Q: What surface of the target does this binder cover?

A: The target is an acylphosphatase from the Parcubacteria group. The binder, a 63-residue minibinder, lays two helices across one target helix, the loop leading into it, and nearby strand and loop residues. All structures and binding effects described here are computed predictions, not measurements.

Q: The target sequence is: MGAAKRLVARVYGEVQGVSFRSFVAKKAWELGLTGFVRNETDGTVYLEAEGEEEKLEDLVAACREGNPYARIRDVRTELGETLKKFEGFTIA

The starting binder is: QYDFDLSKLPEEMRPLFQEMLQELEAGNREKARQYYQMFKAEQDDYDGSYSYFVEEFEKLLNQ

How do they meet?

A: On the binder's first helix, Glu11, Glu12 and Met13 meet target loop residues Val18, Ser19 and Tyr69, while Glu19 pairs with target Lys26. On the second, Lys31, Gln34, Tyr35 and Met38 gather around target Trp29. Further along, binder Glu42, Asp44 and Asp45 form salt bridges with target Arg21.

Q: Each trial is compared with the best binder so far, the baseline. What does Glu11→Arg/Glu42→Val do?

A: The pair is predicted to diminish binding. In the baseline, binder Glu11 rests against target Tyr69, and Glu42 bonds with target Arg21 and Ser22. Valine's side chain cannot make those bonds, but the variant has no reliable placement, and this trial cannot separate the substitutions.

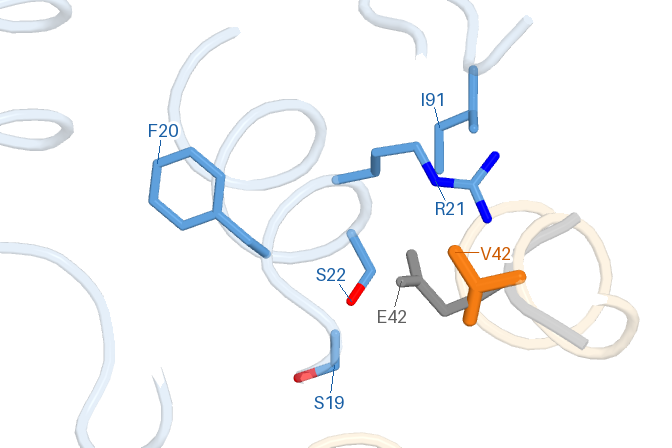
Glu42→Val near target Ser19, Arg21 and Ser22, with the old side chain gray, the new one orange and target residues blue. These views use one predicted model apiece and draw its polar contacts as dashes; the text goes by what most predictions agree on, which may be fewer bonds.

Q: What about Glu12→Leu?

A: Predicted binding is much weaker. Binder Glu12 lies against target Val18, Ser19 and Tyr69, with a backbone hydrogen bond to Ser19. The leucine variant cannot be placed with confidence, so the cause is unclear.

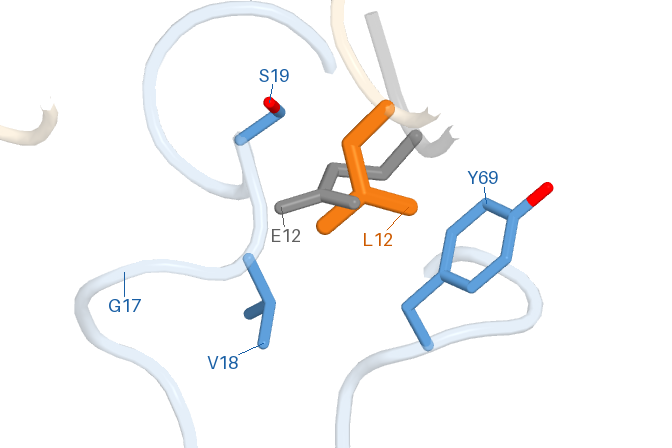
Glu12→Leu beside target Val18, Ser19 and Tyr69.

Q: And Glu11→Lys?

A: This is predicted to be neutral, and the baseline stays. Lysine leans on target Tyr69 as glutamate does, although binder Glu12 stops packing against target Ser19. Charge at position 11 seems to matter little.

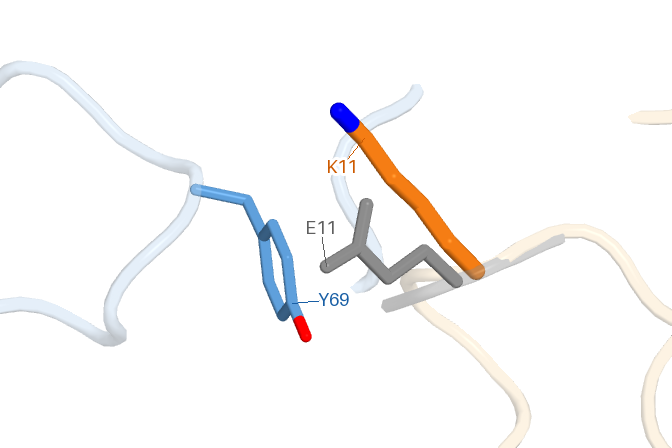
Glu11→Lys beside target Tyr69.

Q: How does Asp45→Arg fare?

A: It underperforms in silico. Binder Asp45 hydrogen-bonds to target Asn39 and the Gly17 backbone, besides pairing with target Arg21. No dependable model of the variant complex emerges, but a long, positive side chain would plausibly crowd this site and repel that arginine.

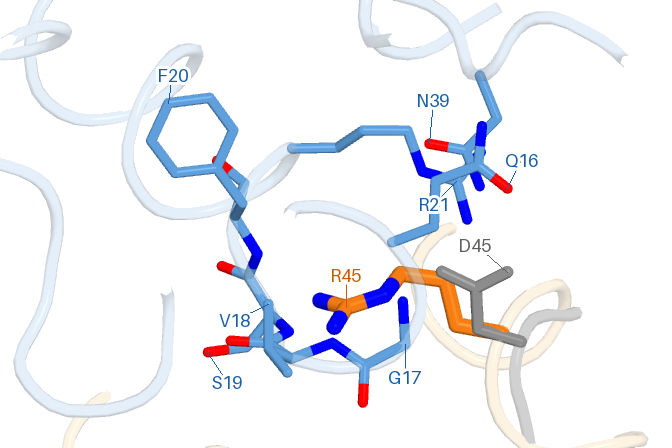
Asp45→Arg, overlaid on the earlier pose, with target Gly17, Arg21 and Asn39.

Q: What happens with Ala41→Gly?

A: It is predicted to boost binding greatly, and it enters the baseline. Binder Ala41 presses against target Ile91, whereas glycine only grazes target Ile91 and Arg21. Elsewhere, the binder loses Glu11's contact with target Tyr69, Glu12's backbone bond to target Ser19 and Tyr35's bond to target Glu30. Removing the methyl group may let the second helix settle better, but the contacts alone do not explain the gain.

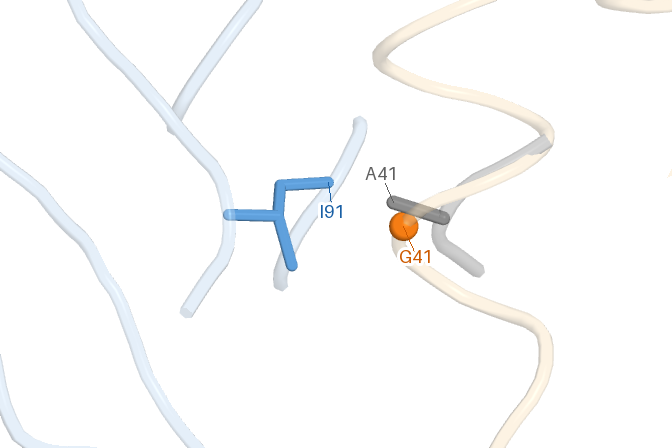
Ala41→Gly beside target Ile91.

Q: With Gly41 in place, what does Glu42→Asp do?

A: It is predicted to be strongly deleterious. Binder Glu42 reaches the backbone of target Arg21 and Ser22 and bonds with both side chains. Aspartate keeps the charge but is one methylene shorter, and the variant's placement is uncertain. Reach probably matters here.

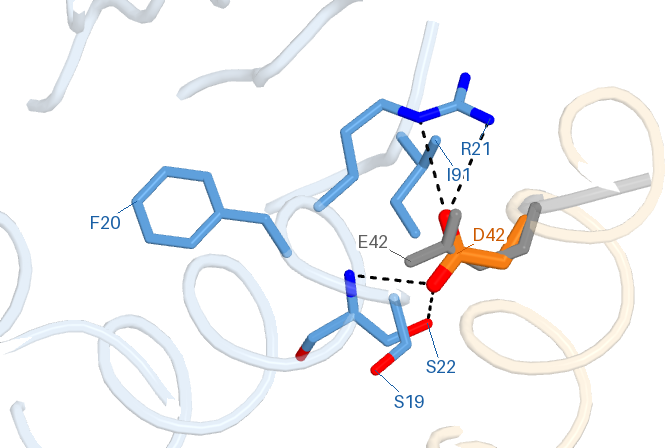
Glu42→Asp near target Ser19, Arg21 and Ser22.

Q: And Glu42→Ala?

A: This variant is expected to be a much weaker binder. It finds no convincing position on the target. A methyl group presumably cannot replace glutamate's salt bridge and hydrogen bonds at the start of the target helix.

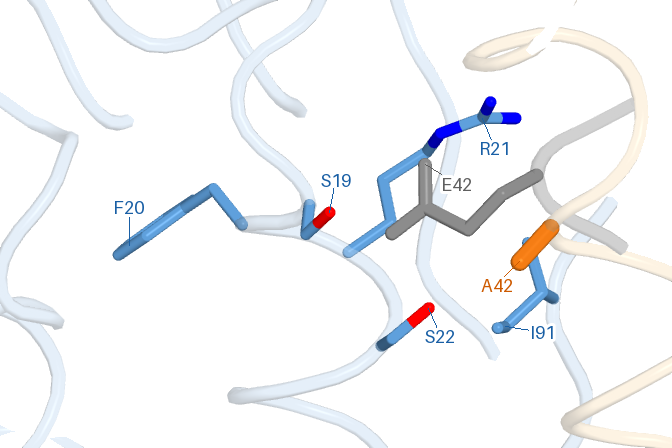
Glu42→Ala near target Ser19, Arg21 and Ser22.

Q: What comes of Met13→Asn/Asp44→Glu?

A: Predicted binding is far weaker. In the baseline, binder Met13 touches target Ser19, and Asp44 pairs with target Arg21. One substitution adds polarity and the other lengthens an acid, but without a trustworthy structure or separate trials, neither can take the blame.

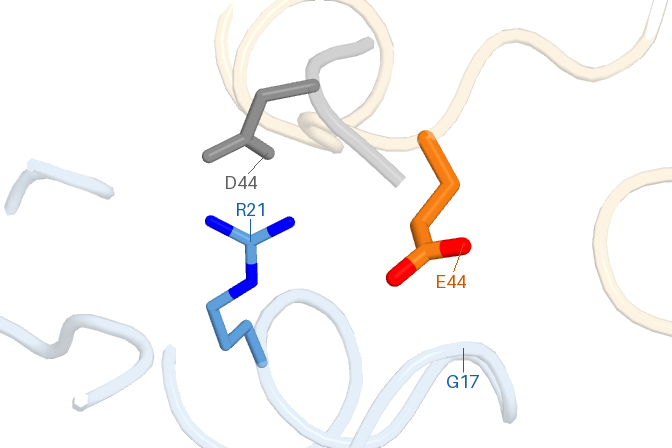
Asp44→Glu, overlaid on the earlier pose, with target Gly17 and Arg21.

Q: How about Met38→Phe?

A: It underperforms badly in silico. Binder Met38 nestles against target Ala25, Lys26 and Trp29. Phenylalanine leaves Lys26 and reaches target Arg21, Ser22, Val37 and Ile91 as the binder shifts. Some contacts form elsewhere, but binder Met13 loses target Ser19, and Tyr35 loses target Lys26. In this background, the rigid ring may fit only by displacing the binder.

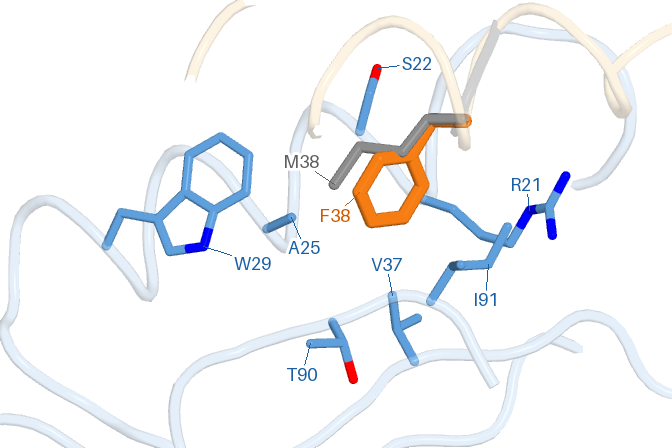
Met38→Phe, with the old binder overlaid on the new pose, among target Ala25, Trp29, Val37 and Ile91.

Q: What does Asp45→Glu do?

A: It is predicted to diminish binding sharply. Glutamate keeps the links to target Arg21 and Asn39 but loses the hydrogen bond to the target's Gly17 backbone. The extra length seems to fit this polar site less well.

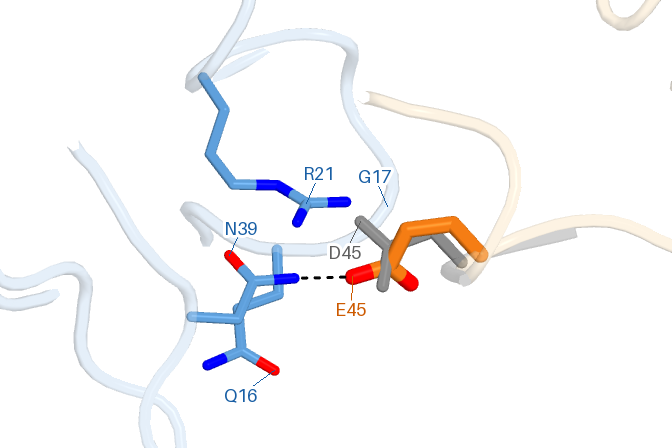
Asp45→Glu with target Gly17, Arg21 and Asn39.

Q: And Leu16→Asn, on the first helix?

A: The substitution is predicted to be highly deleterious. Binder Leu16 only brushes target Ser22, while asparagine hydrogen-bonds to target Ser19 and Lys26, and binder Glu11 regains target Tyr69. These gains do not explain the result. Stripping water from the amide may cost more than its bonds return, and asparagine also favors helices less than leucine does.

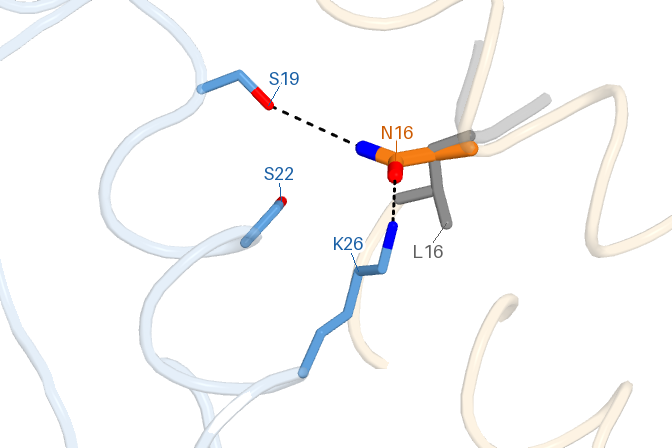
Leu16→Asn near target Ser19, Ser22 and Lys26.

Q: What is the effect of Glu42→Arg?

A: Predicted binding is much weaker. The variant has no reliable bound arrangement, but it puts a positive charge where glutamate pairs with target Arg21. Together with the aspartate and alanine results, this suggests that the site needs both negative charge and length.

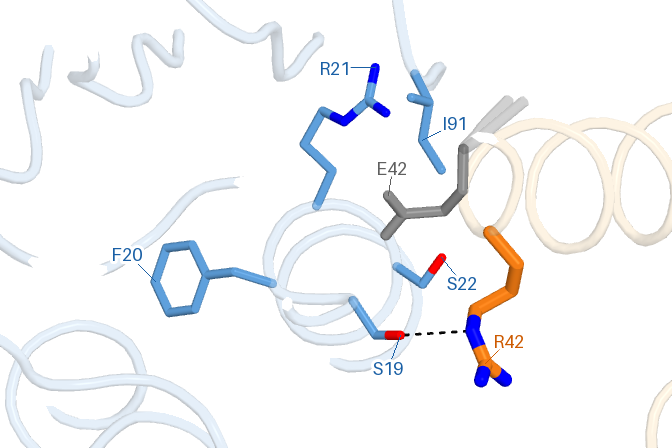
Glu42→Arg near target Ser19, Arg21 and Ser22.

Q: And of Glu19→Arg?

A: A far weaker binder is expected. Binder Glu19 forms a salt bridge with target Lys26. Arginine would likely turn that attraction into repulsion, though the modelled complex is too uncertain to show it.

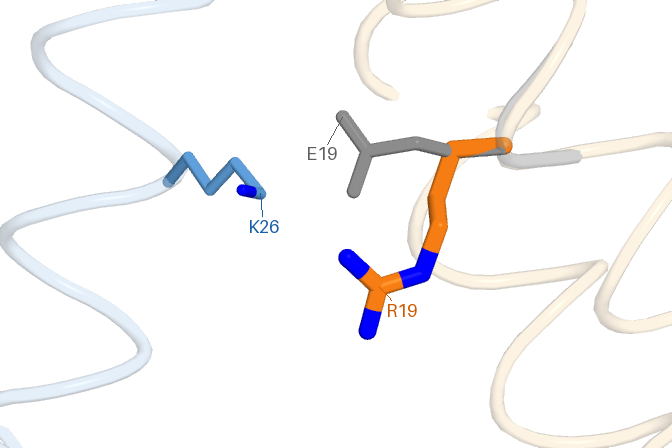
Glu19→Arg, overlaid on the earlier pose, with target Lys26.

Q: How does Glu12→Phe/Gly41→Leu fare?

A: It underperforms by a wide margin in silico, with no clear docking position. Both substitutions add bulk, one against target Val18, Ser19 and Tyr69, the other beside target Arg21 and Ile91. Crowding at binder position 41 would fit glycine's advantage over alanine, but either change could be responsible.

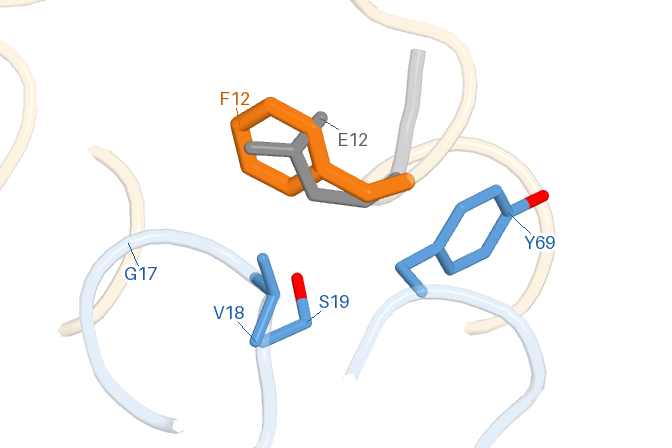
Glu12→Phe beside target Val18, Ser19 and Tyr69.

Q: What about Met13→Gln/Glu19→Lys?

A: Together they are predicted to diminish binding greatly. Glutamine changes the side chain touching target Ser19, and lysine reverses the charge facing target Lys26. Repulsion would be consistent with Glu19→Arg, but the new contacts are uncertain and the effects cannot be separated.

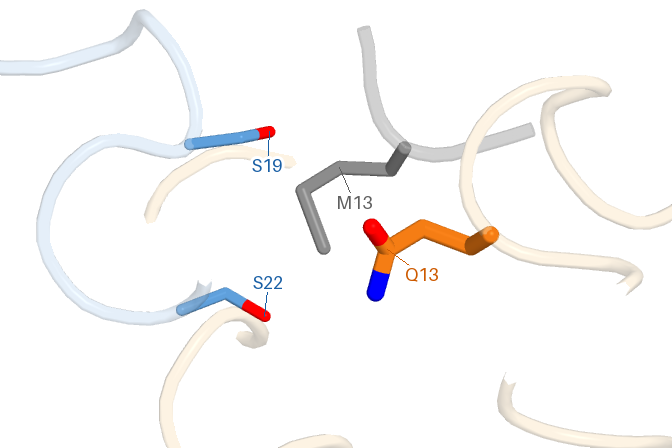
Met13→Gln near target Ser19 and Ser22.

Q: And Tyr35→Trp?

A: Predicted binding is weaker. Binder Tyr35 lies along target Lys26, and tryptophan keeps that contact while adding target Trp29. The larger ring touches more of the target, so the contacts leave the loss unexplained.

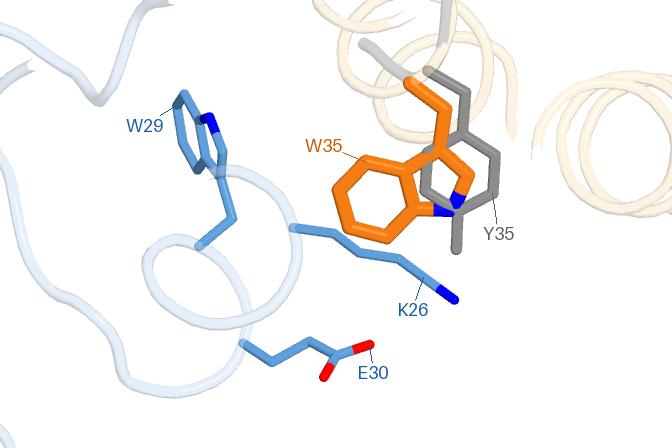
Tyr35→Trp with target Lys26, Trp29 and Glu30.

Q: What happens with Glu12→Pro/Met38→Phe?

A: The pair is predicted to be beneficial, and both join Gly41 in the baseline. Binder Pro12 sits against target Val18 and Tyr69, with a backbone hydrogen bond to target Ser19. Binder Phe38 keeps methionine's partners, target Ala25, Lys26 and Trp29, and adds Ile91. Binder Glu11 and Tyr35 regain target Tyr69 and Glu30, respectively, while Glu42 loses some contact with target Arg21 and Ser22.

Phenylalanine alone fares badly against the same baseline, so proline makes the difference in its presence. Perhaps proline stiffens the start of the first helix and helps the binder accommodate the ring. No trial tests proline alone.

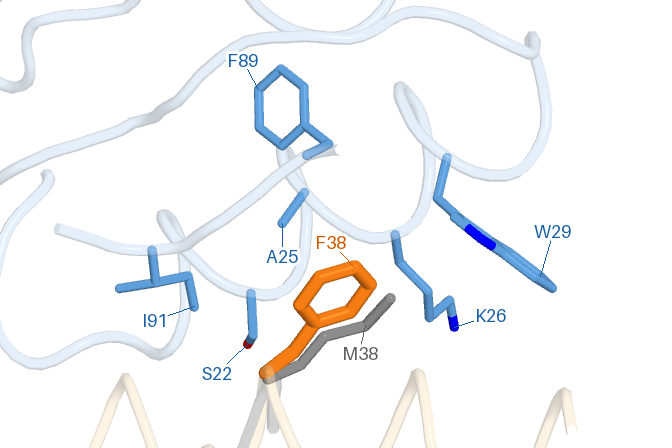
Met38→Phe among target Ala25, Lys26, Trp29 and Ile91.

Q: What does Asp45→Glu do on this baseline?

A: It is predicted to be deleterious. This time glutamate retains the bonds to target Gly17, Arg21 and Asn39, though its packing moves from Gly17 to Arg21, and binder Glu42 recovers its lost contacts. Nothing there clearly accounts for the loss, but both backgrounds favor the shorter acid.

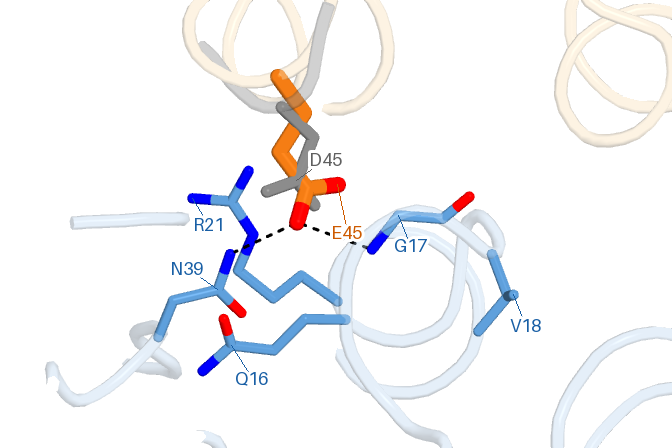
Asp45→Glu near target Gly17, Arg21 and Asn39.

Q: And Met13→Ala?

A: It outperforms the baseline in silico and is kept. Alanine scarcely reaches target Ser19, which methionine rests against, and binder Pro12 loses its backbone bond to that serine. Binder Phe38 gains target Ser22, and Glu42 regains the target's Arg21 backbone, although binder Glu19 nears the like-charged target Glu30. The smaller side chain may let the second helix seat more snugly.

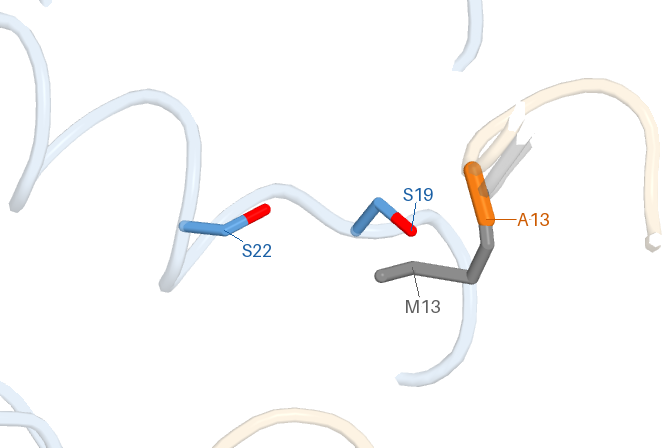
Met13→Ala near target Ser19 and Ser22.

Q: Which design is best overall?

A: The one carrying Glu12→Pro/Met13→Ala/Met38→Phe/Ala41→Gly, which is expected to be a much stronger binder than the start and has a confidently predicted interface.

Its sequence is: QYDFDLSKLPEPARPLFQEMLQELEAGNREKARQYYQFFKGEQDDYDGSYSYFVEEFEKLLNQ

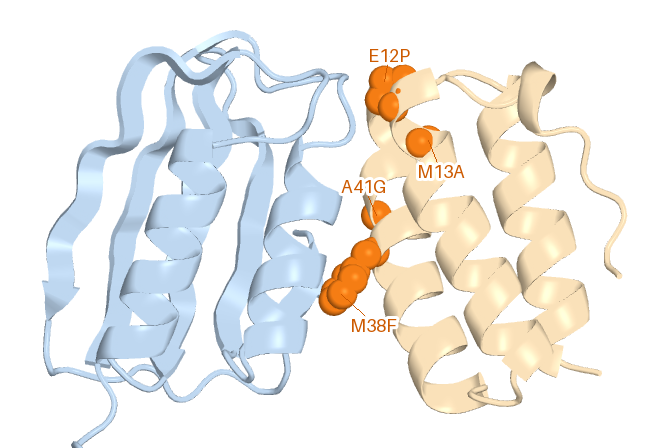
The final complex, with the target pale blue, the binder pale orange and side chains that differ from the start as orange spheres.

Q: What does this target want from a binder?

A: The predictions favor acids facing its positive residues: binder Glu42, Asp44 and Asp45 around target Arg21, and Glu19 opposite target Lys26. Length counts as well as charge, with glutamate preferred at 42 and aspartate at 45.

They also favor small side chains at binder positions 13 and 41, and hydrophobic packing by Tyr35 and Phe38 against target Lys26 and Trp29. Phe38 is favored only alongside binder Pro12, which covers target Val18 and Tyr69.

Binder position 11 tolerates lysine, but the predictions argue against positive charge at 19, 42 or 45, leucine at 12, asparagine at 16 and tryptophan at 35. Extra contacts alone do not ensure stronger predicted binding.